# Variants of a minibinder against a bacterial dUTPase

## The starting design

The starting design was a 66-residue minibinder modelled with one helix and one strand against deoxyuridine 5'-triphosphate nucleotidohydrolase (dUTPase) from Pseudomonadota. All structures and binding effects were computed, not measured.

Target sequence: MKMKVMRLPHAEGLPLPAYQTDAAAGFDLVAAIAAETSVTILPGARALIPTGYIFEIPKKMEAQVRPRSGLAIKHGVTVLNSPGTIDADYRGEVSVILINHGNEPFVIARGERIAQMIVAPVTRVKLRETKKIAPTKRGKGGFGSTGIGETPSQASTEAGKSVASVSRKTKTKSPAKKR

Starting binder sequence: GKLLKIPLPIDEKDPDEAIAKFRATMKRYPSLEKVKPFVEFMIEHNVGDGIPIIIIVNIPESEVRQ

In silico complex, binder last:
């Protein structure tokens, strides 16, 4: 299948994203920072880095921004909100929220491969409220319950907003009394 | 050239104030005009109370004070 991509002016001269191998699950995203600059992310800091591209993601598909394993192991650098979900109707620039969990400053130059993108099918469901859920063998167990019962951790660490598709669709809802 | 460090402000609550500080710096270093859209993008999206990020810009020696 084909996916349209639009190059923004600040990405001029940067290569189009490409899969590195025939079996690659994603393609690299590069930093579209200004040519005469670099960005240093100090330990513990995070930064939104532009990629310089807008993607026309096909219907029934999503894109996900994921970390590169080399940056994670060598520098402690990852994508804070991984996987950064991009809806098929998003028409803004794709940007990457990098966080430095390492102990050294991390320097980004123009054209550096800072993340990867995966394009995948999306399944939509209609929710139907019920008072009973069918039982399963696992039941309420989690985290590979092996022998001694463990307290499951359900702490959801929601990173937030790598791509600003915030609340375009929220204006139609009634007051909070619903649900 | 010479390397100019532009820390993104950690004490500015309002991107407009941080942009004004950067534009004042641009008066001292005219070559910053070509990176203005990028630096202002970074200020707009990375202002807060966090640990700073640093933008490093290569500027001509002719703009460096003696």
């Amino acid at each position: 299948m084909k996916m349209k991509v639009m190059r923004l002016p600040h990405a001029e001269g940067l290569p189009l994203p490409a899969y590195q191998t025939d079996a690659a699950a994603g393609f690299d995203l590069v930093a579209a920072i200004a040519a005469e600059t670099s960005v240093t992310i100090l330990p513990g800091a995070r930064a939104l880095i532009p990629t310089g591209y807008i993607f026309e993601i096909p219907k029934k598909m999503e894109a996900q921004v994921r970390p590169r394993s080399g940056l994670a192991i060598k520098h402690g650098v990852t994508v804070l909100n991984s996987p950064g979900t991009i809806d098929a109707d998003y028409r803004g620039e794709v940007s990457v929220i990098l966080i430095n969990h390492g102990n050294e400053p991390f320097v980004i130059a123009r054209g550096e491969r800072i993340a990867q993108m995966i394009v995948a099918p999306v399944t939509r469901v209609k929710l139907r409220e019920t008072k009973k859920i069918a039982p399963t063998k696992r039941g309420k167990g989690g985290f590979g319950s092996t022998g001694i019962g463990e307290t499951p951790s359900q702490a959801s660490t929601e990173a937030g907003k790598s791509v600003a598709s915030v609340s375009r669709k929220t204006k139609t809802k009634s007051p909070a009394k619903k649900r | 050239g010479k390397l100019l460090k532009i820390p993104l402000p950690i004490d500015e609550k309002d991107p407009d104030e941080a942009i004004a500080k950067f534009r004042a710096t641009m008066k001292r270093y005219p070559s910053l005009e070509k990176v203005k859209p990028f630096v202002e993008f970074m200020i707009e999206h990375n202002v807060g109370d966090g640990i700073p990020i640093i933008i490093i810009v290569n500027i001509p020696e002719s703009e460096v004070r003696q």

The binder's second helix supplied much of the side-chain packing. Its Val35 rested on target Ala34 and Thr37, and its Phe38 spanned target Ile33, Ala34, Thr37, Val39 and Pro50. Binder Phe41, Met42 and His45 met target Pro50, Val39 and Leu48, respectively, and binder Asn46 hydrogen-bonded to the backbone of that leucine.

In the following loop, binder Ile51 and Pro52 lay against target Leu42. The binder's second strand then ran alongside the target chain, its Ile54, Ile56 and Asn58 forming backbone hydrogen bonds with target Thr40, Ser38 and Glu36. Each design was compared with the baseline, the best design up to that point.

## Design 1: Ile51→His, Pro52→Tyr and Ile56→Lys

Together, Ile51→His, Pro52→Tyr and Ile56→Lys gave a large regression in predicted binding, and the starting design remained the baseline. Binder Ile51 had packed on target Leu42, Gly44 and Ala45, with Pro52 beside it on the same leucine, while binder Ile56 paired with target Ser38. The variant could not be placed reliably on the target. Losing a nonpolar side chain and a rigid proline may have unsettled the loop, but the three effects could not be separated.

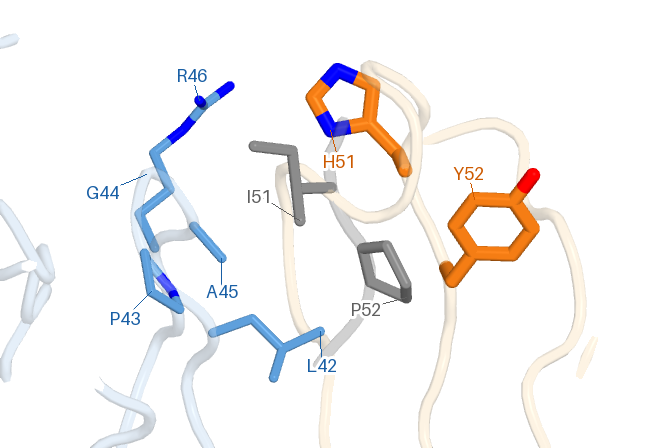
Binder Ile51→His and Pro52→Tyr, laid onto the earlier pose, with old side chains in gray, new ones in orange and target Leu42 through Arg46 in blue. Each close-up shows one of several predicted models, with close polar atoms joined by dashes; the description keeps to bonds found in a majority of the models.

## Design 2: Ile56→Thr

In this binder, Ile56→Thr boosted predicted binding, and the design became the baseline. This strand position kept its backbone hydrogen bond with target Ser38, so the contacts did not explain the gain. Threonine retains the β-branching that suits a strand while being smaller and more polar, which may fit better opposite a serine.

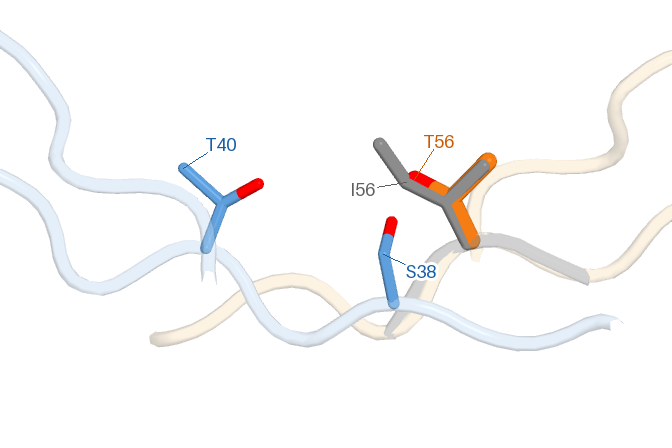
Binder Ile56→Thr beside target Ser38 and Thr40.

## Design 3: Phe41→Asn, Met42→Val and His45→Tyr

The variant carrying Phe41→Asn, Met42→Val and His45→Tyr was predicted to bind far less tightly than the baseline and was dropped. The original helix residues had covered target Pro50, Val39 and Leu48, and no dependable pose emerged without them. Shorter side chains at binder positions 41 and 42 plausibly left this nonpolar patch poorly covered, although this design isolated none of the changes.

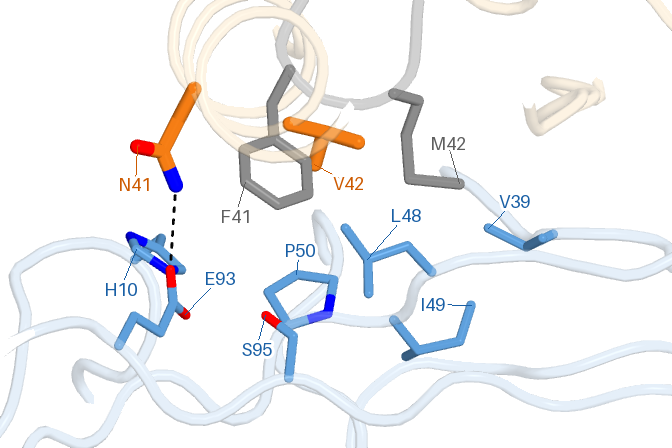
Binder Phe41→Asn and Met42→Val, with target residues including Val39, Leu48 and Pro50.

## Design 4: Asp49→Ala

Under Asp49→Ala, the computed affinity hardly moved, and the baseline was kept. Binder Asp49, at the end of the second helix, had packed against target Arg46. Alanine instead made a backbone hydrogen bond to that residue, and binder Phe41 gained contact with target Leu48. These contacts may have offset the loss of an acidic group near arginine.

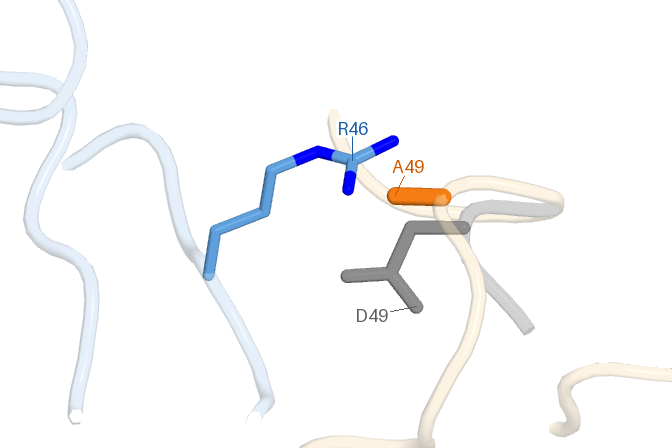
Binder Asp49→Ala beside target Arg46.

## Design 5: Ile54→Tyr

Put simply, Ile54→Tyr was expected to leave the binder sticking about as before, and it was not retained. Tyrosine preserved the strand's backbone bond with target Thr40 and its packing on target Leu42, and added packing on Thr40. Elsewhere, binder Phe41 reached target Leu48, while binder Asn58 lost its backbone bond with target Glu36. The site appeared to accommodate a ring without net benefit.

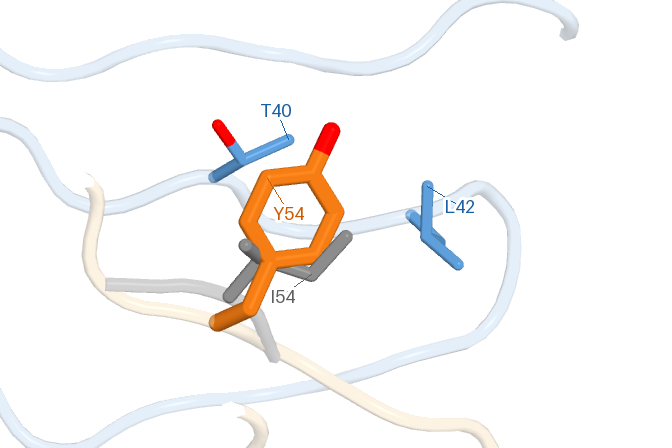
Binder Ile54→Tyr beside target Thr40 and Leu42.

## Design 6: Ile51→Tyr

Ile51→Tyr produced essentially no change in modelled binding, so the baseline stood. In the baseline, this binder loop residue touched target Gly44 and Ala45, whereas tyrosine touched only Ala45. The glycine contact therefore seemed dispensable.

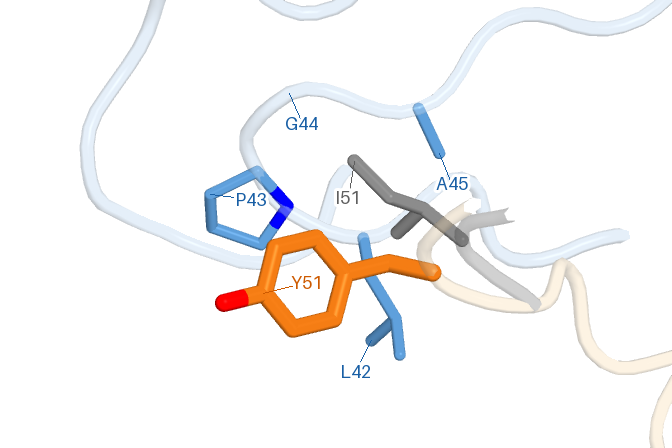
Binder Ile51→Tyr with target Leu42, Pro43, Gly44 and Ala45.

## Design 7: Phe41→Trp, Ile53→Gln and Thr56→Leu

In combination, Phe41→Trp, Ile53→Gln and Thr56→Leu reduced predicted binding, and none was carried forward. Binder Trp41 reached target Leu48 as well as Pro50. Binder Gln53 still met target Ala47 but exchanged packing on target Ile41 for a hydrogen bond to the backbone of target Arg46. Binder Leu56 kept the backbone bond with target Ser38, and binder Asn46 and Ile55 gained packing on target Leu48 and Thr37, respectively.

Added contacts thus did not ensure a better design. Removing two β-branched strand residues, including the previously favorable Thr56, may have outweighed them, but no single change could be held responsible.

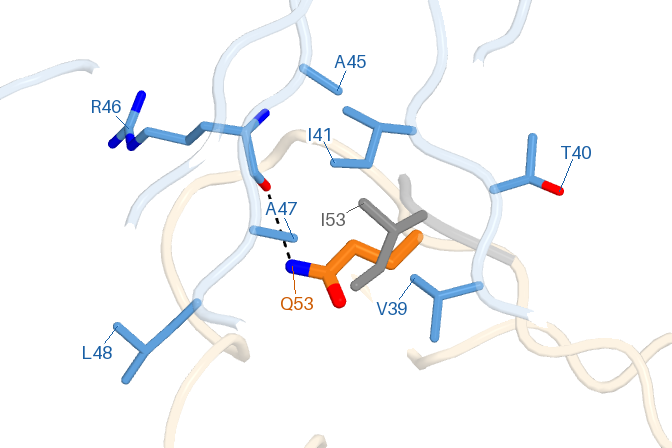
Binder Ile53→Gln, with target residues including Ile41, Arg46 and Ala47.

## Design 8: Ile6→Val, His45→Leu and Asn58→Thr

The variant with Ile6→Val, His45→Leu and Asn58→Thr was predicted to bind more tightly, and all three changes entered the baseline. Binder position 6, in the first strand, had no consistent target contact before or after. Binder Leu45 kept the contact with target Leu48 and extended to target Pro50. Binder Thr58 retained the backbone pairing with target Glu36 but lacked a further hydrogen bond that asparagine had made to it.

Contacts also shifted along the helix. Binder Val35 moved from target Ala34 to Glu36, and binder Met42 from target Val39 to Pro50. Binder Phe38 lost target Val39, and binder Asn46 gained packing on target Leu48. Altered helix packing or threonine's preference for strands could have helped, but the credit belonged to the combination.

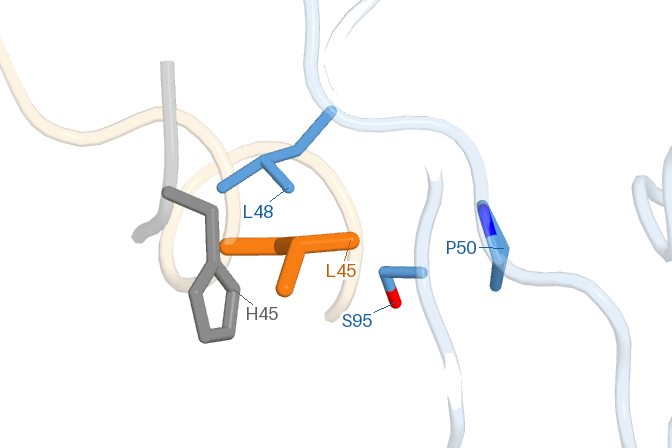
Binder His45→Leu with target Leu48, Pro50 and Ser95.

## Design 9: Ser31→Gly

Under Ser31→Gly, the computed affinity fell sharply, and serine was kept. Binder Ser31 had no lasting contact with the target and the variant had no reliable pose, so contacts offered no explanation. Glycine's flexibility may have destabilized the second helix, which presents much of the binding surface.

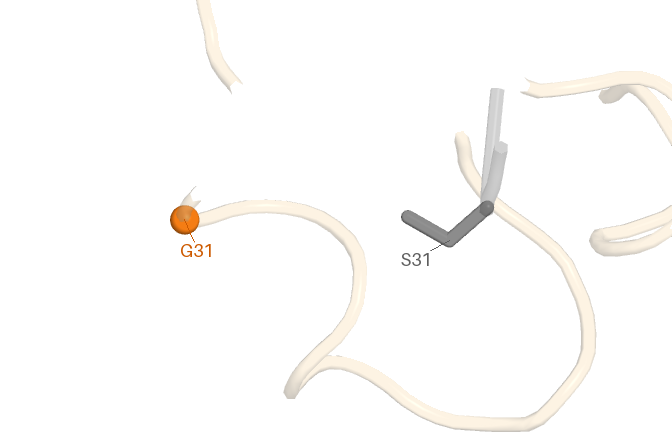
Binder Ser31→Gly, laid onto the earlier pose, with no target residue near enough to be drawn.

## Design 10: Lys34→Glu

Lys34→Glu was expected to make the binder stick far less tightly and was rejected. In the baseline, this helix lysine lay against target Glu36, whereas the variant's placement was uncertain. Reversing the charge probably replaced an attraction with repulsion between two carboxylates.

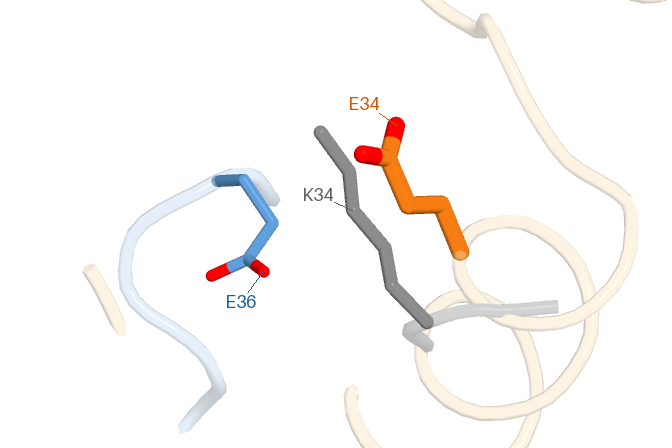
Binder Lys34→Glu, laid onto the earlier pose, beside target Glu36.

## Design 11: Leu45→Glu

Leu45→Glu brought no appreciable change in predicted binding, and leucine stayed in the baseline. Binder Glu45 packed on target Leu48 but not Pro50. Binder Met42 returned from target Pro50 to Val39, and binder Val35 and Asn46 lost their packing on target Glu36 and Leu48, respectively.

Several contacts acquired in design 8 thus disappeared at no evident cost, which argued against them as the source of that gain. Glutamate's methylene groups may have provided enough surface for target Leu48.

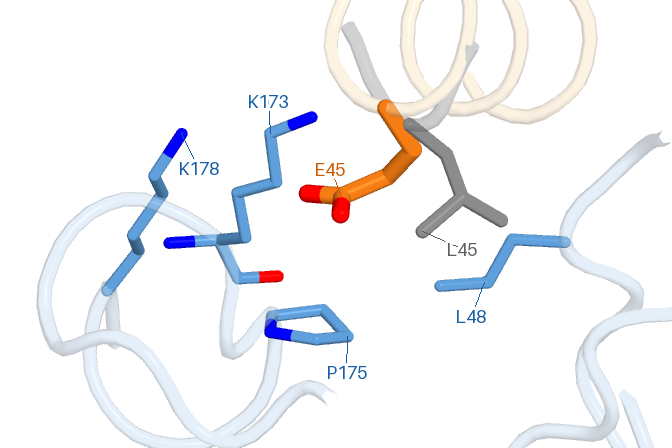
Binder Leu45→Glu, with the old binder laid onto the new pose, and target Leu48, Lys173, Pro175 and Lys178.

## Design 12: Met42→Val

In this binder, Met42→Val greatly reduced modelled binding and was discarded. Binder Met42 had rested on target Pro50, and the valine variant found no well-defined position on the target. Valine is shorter and less suited to a helix, so it may have compromised both reach and helix stability. The same change could have contributed to the decline in design 3.

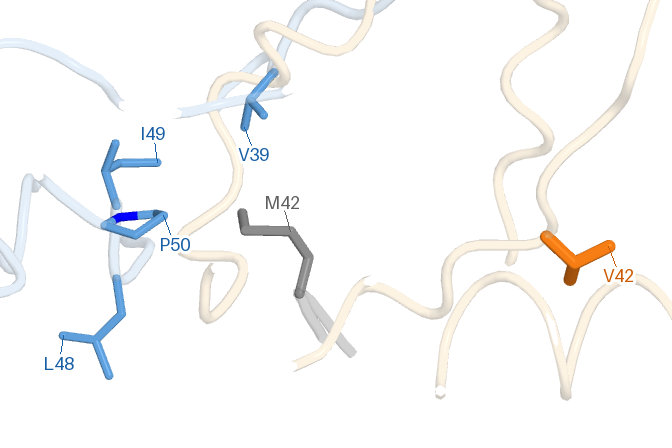
Binder Met42→Val, laid onto the earlier pose, with target Val39, Leu48, Ile49 and Pro50.

## Design 13: Phe38→Pro, Ile53→Met and Ile55→Arg

The variant combining Phe38→Pro, Ile53→Met and Ile55→Arg was predicted to bind much less tightly than the baseline, which was retained. Binder Phe38 had covered target Ile33, Ala34 and Thr37, while binder Ile53 and Ile55 met target Ala47 and Thr37. No trustworthy pose was obtained. Proline removes the aromatic ring and interrupts helical hydrogen bonding, making it a plausible cause, though the strand changes may also have mattered.

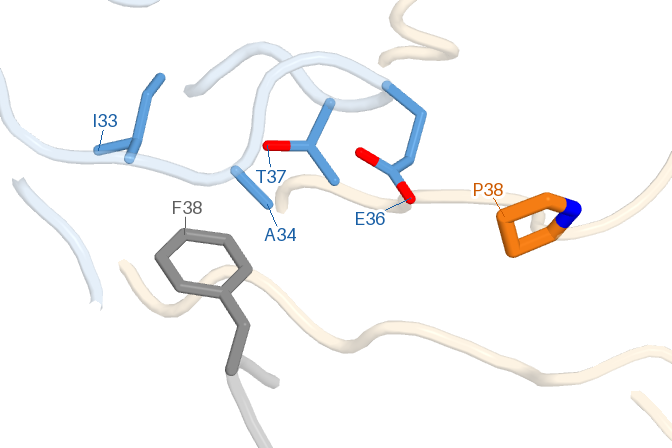
Binder Phe38→Pro, laid onto the earlier pose, with target Ile33, Ala34, Glu36 and Thr37.

## Design 14: Ile54→Leu

Under Ile54→Leu, the computed affinity stayed about level, and isoleucine was kept. Like tyrosine earlier, leucine maintained the backbone bond with target Thr40 and the contact with target Leu42 while adding packing on Thr40. The similar results for three side chains suggested that exact shape mattered little at this strand position.

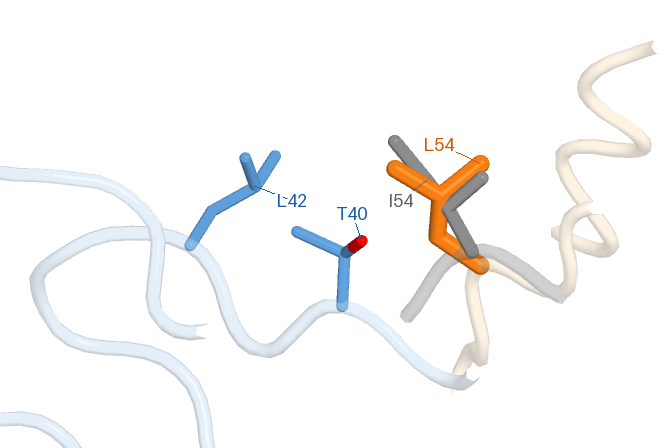
Binder Ile54→Leu beside target Thr40 and Leu42.

## Design 15: Phe38→Ser

Put simply, Phe38→Ser was expected to loosen the binder's hold greatly, and it was not adopted. The variant could not be positioned with confidence. A small polar side chain presumably could not replace the ring's packing on target Ile33, Ala34 and Thr37. Unlike design 13, this design isolated binder position 38 and supported its role as an anchor.

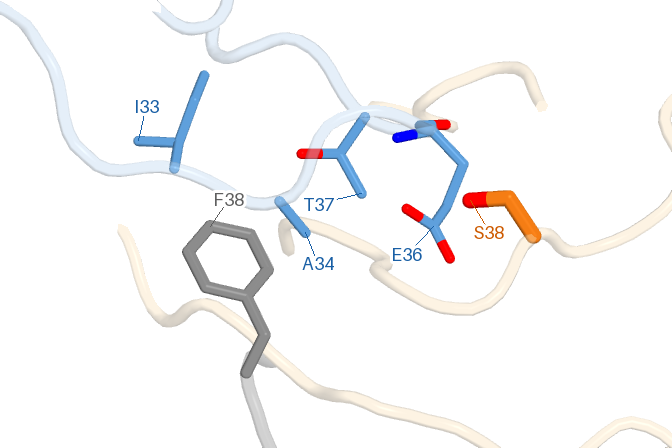
Binder Phe38→Ser, laid onto the earlier pose, with target Ile33, Ala34, Glu36 and Thr37.

## Design 16: Asp49→Ala

Asp49→Ala gave an improvement in predicted binding and was carried forward. In this baseline, binder Asp49 had no persistent target contact. Alanine only grazed target Leu48, but binder Ile51 gained packing on that residue. A small, uncharged, helix-favoring residue may have let the adjoining loop settle against the nonpolar patch. The same change had been neutral in design 4, so its value appeared to depend on the changes from design 8.

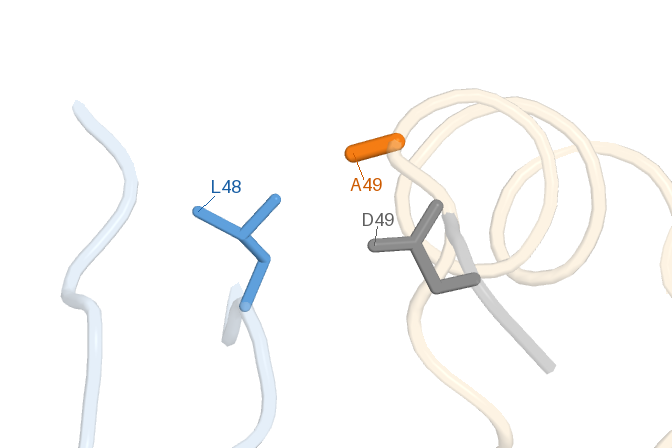
Binder Asp49→Ala, with the old binder laid onto the new pose, beside target Leu48.

## The final design

Design 16 was the best overall, with far better predicted binding than the start and a confidently modelled interface. It carried Ile6→Val, His45→Leu, Asp49→Ala, Ile56→Thr and Asn58→Thr.

Final binder sequence: GKLLKVPLPIDEKDPDEAIAKFRATMKRYPSLEKVKPFVEFMIELNVGAGIPIIITVTIPESEVRQ

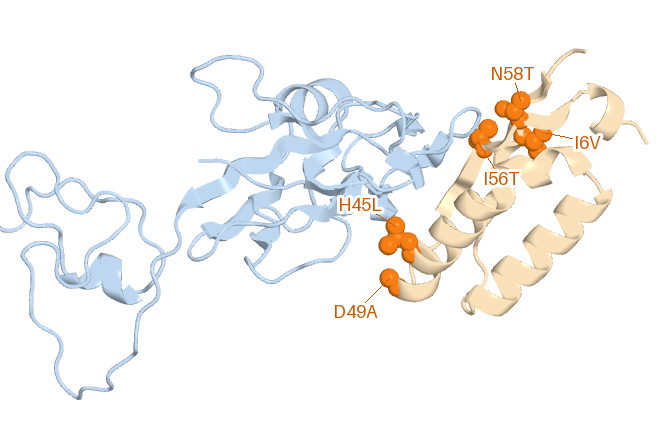
The final complex, with the target in pale blue, the binder in pale orange and side chains that differ from the start as orange spheres.

## What this target wants from a binder

The predictions favored a helix bearing large nonpolar side chains: binder Phe38 over target Ile33, Ala34 and Thr37, and binder Met42 on target Pro50, alongside binder Phe41, which was never changed alone. They also favored a positive charge at binder position 34, where lysine formed a salt bridge with target Glu36 in the final model. Binder Leu45, Asn46 and Ile51 gathered around target Leu48, and in that setting alanine was preferred to aspartate at binder position 49.

Along the strand, the predictions favored hydrogen bonds from binder positions 54, 56 and 58 to the backbone of target Thr40, Ser38 and Glu36, with threonine preferred to isoleucine at 56. There was latitude at binder position 54 for leucine or tyrosine, at 51 for tyrosine and at 45 for glutamate. The changes to avoid, by these predictions, were clearest in the binder's helix: glycine at 31, an acidic residue at 34, a small polar residue at 38 and a short β-branched residue at 42.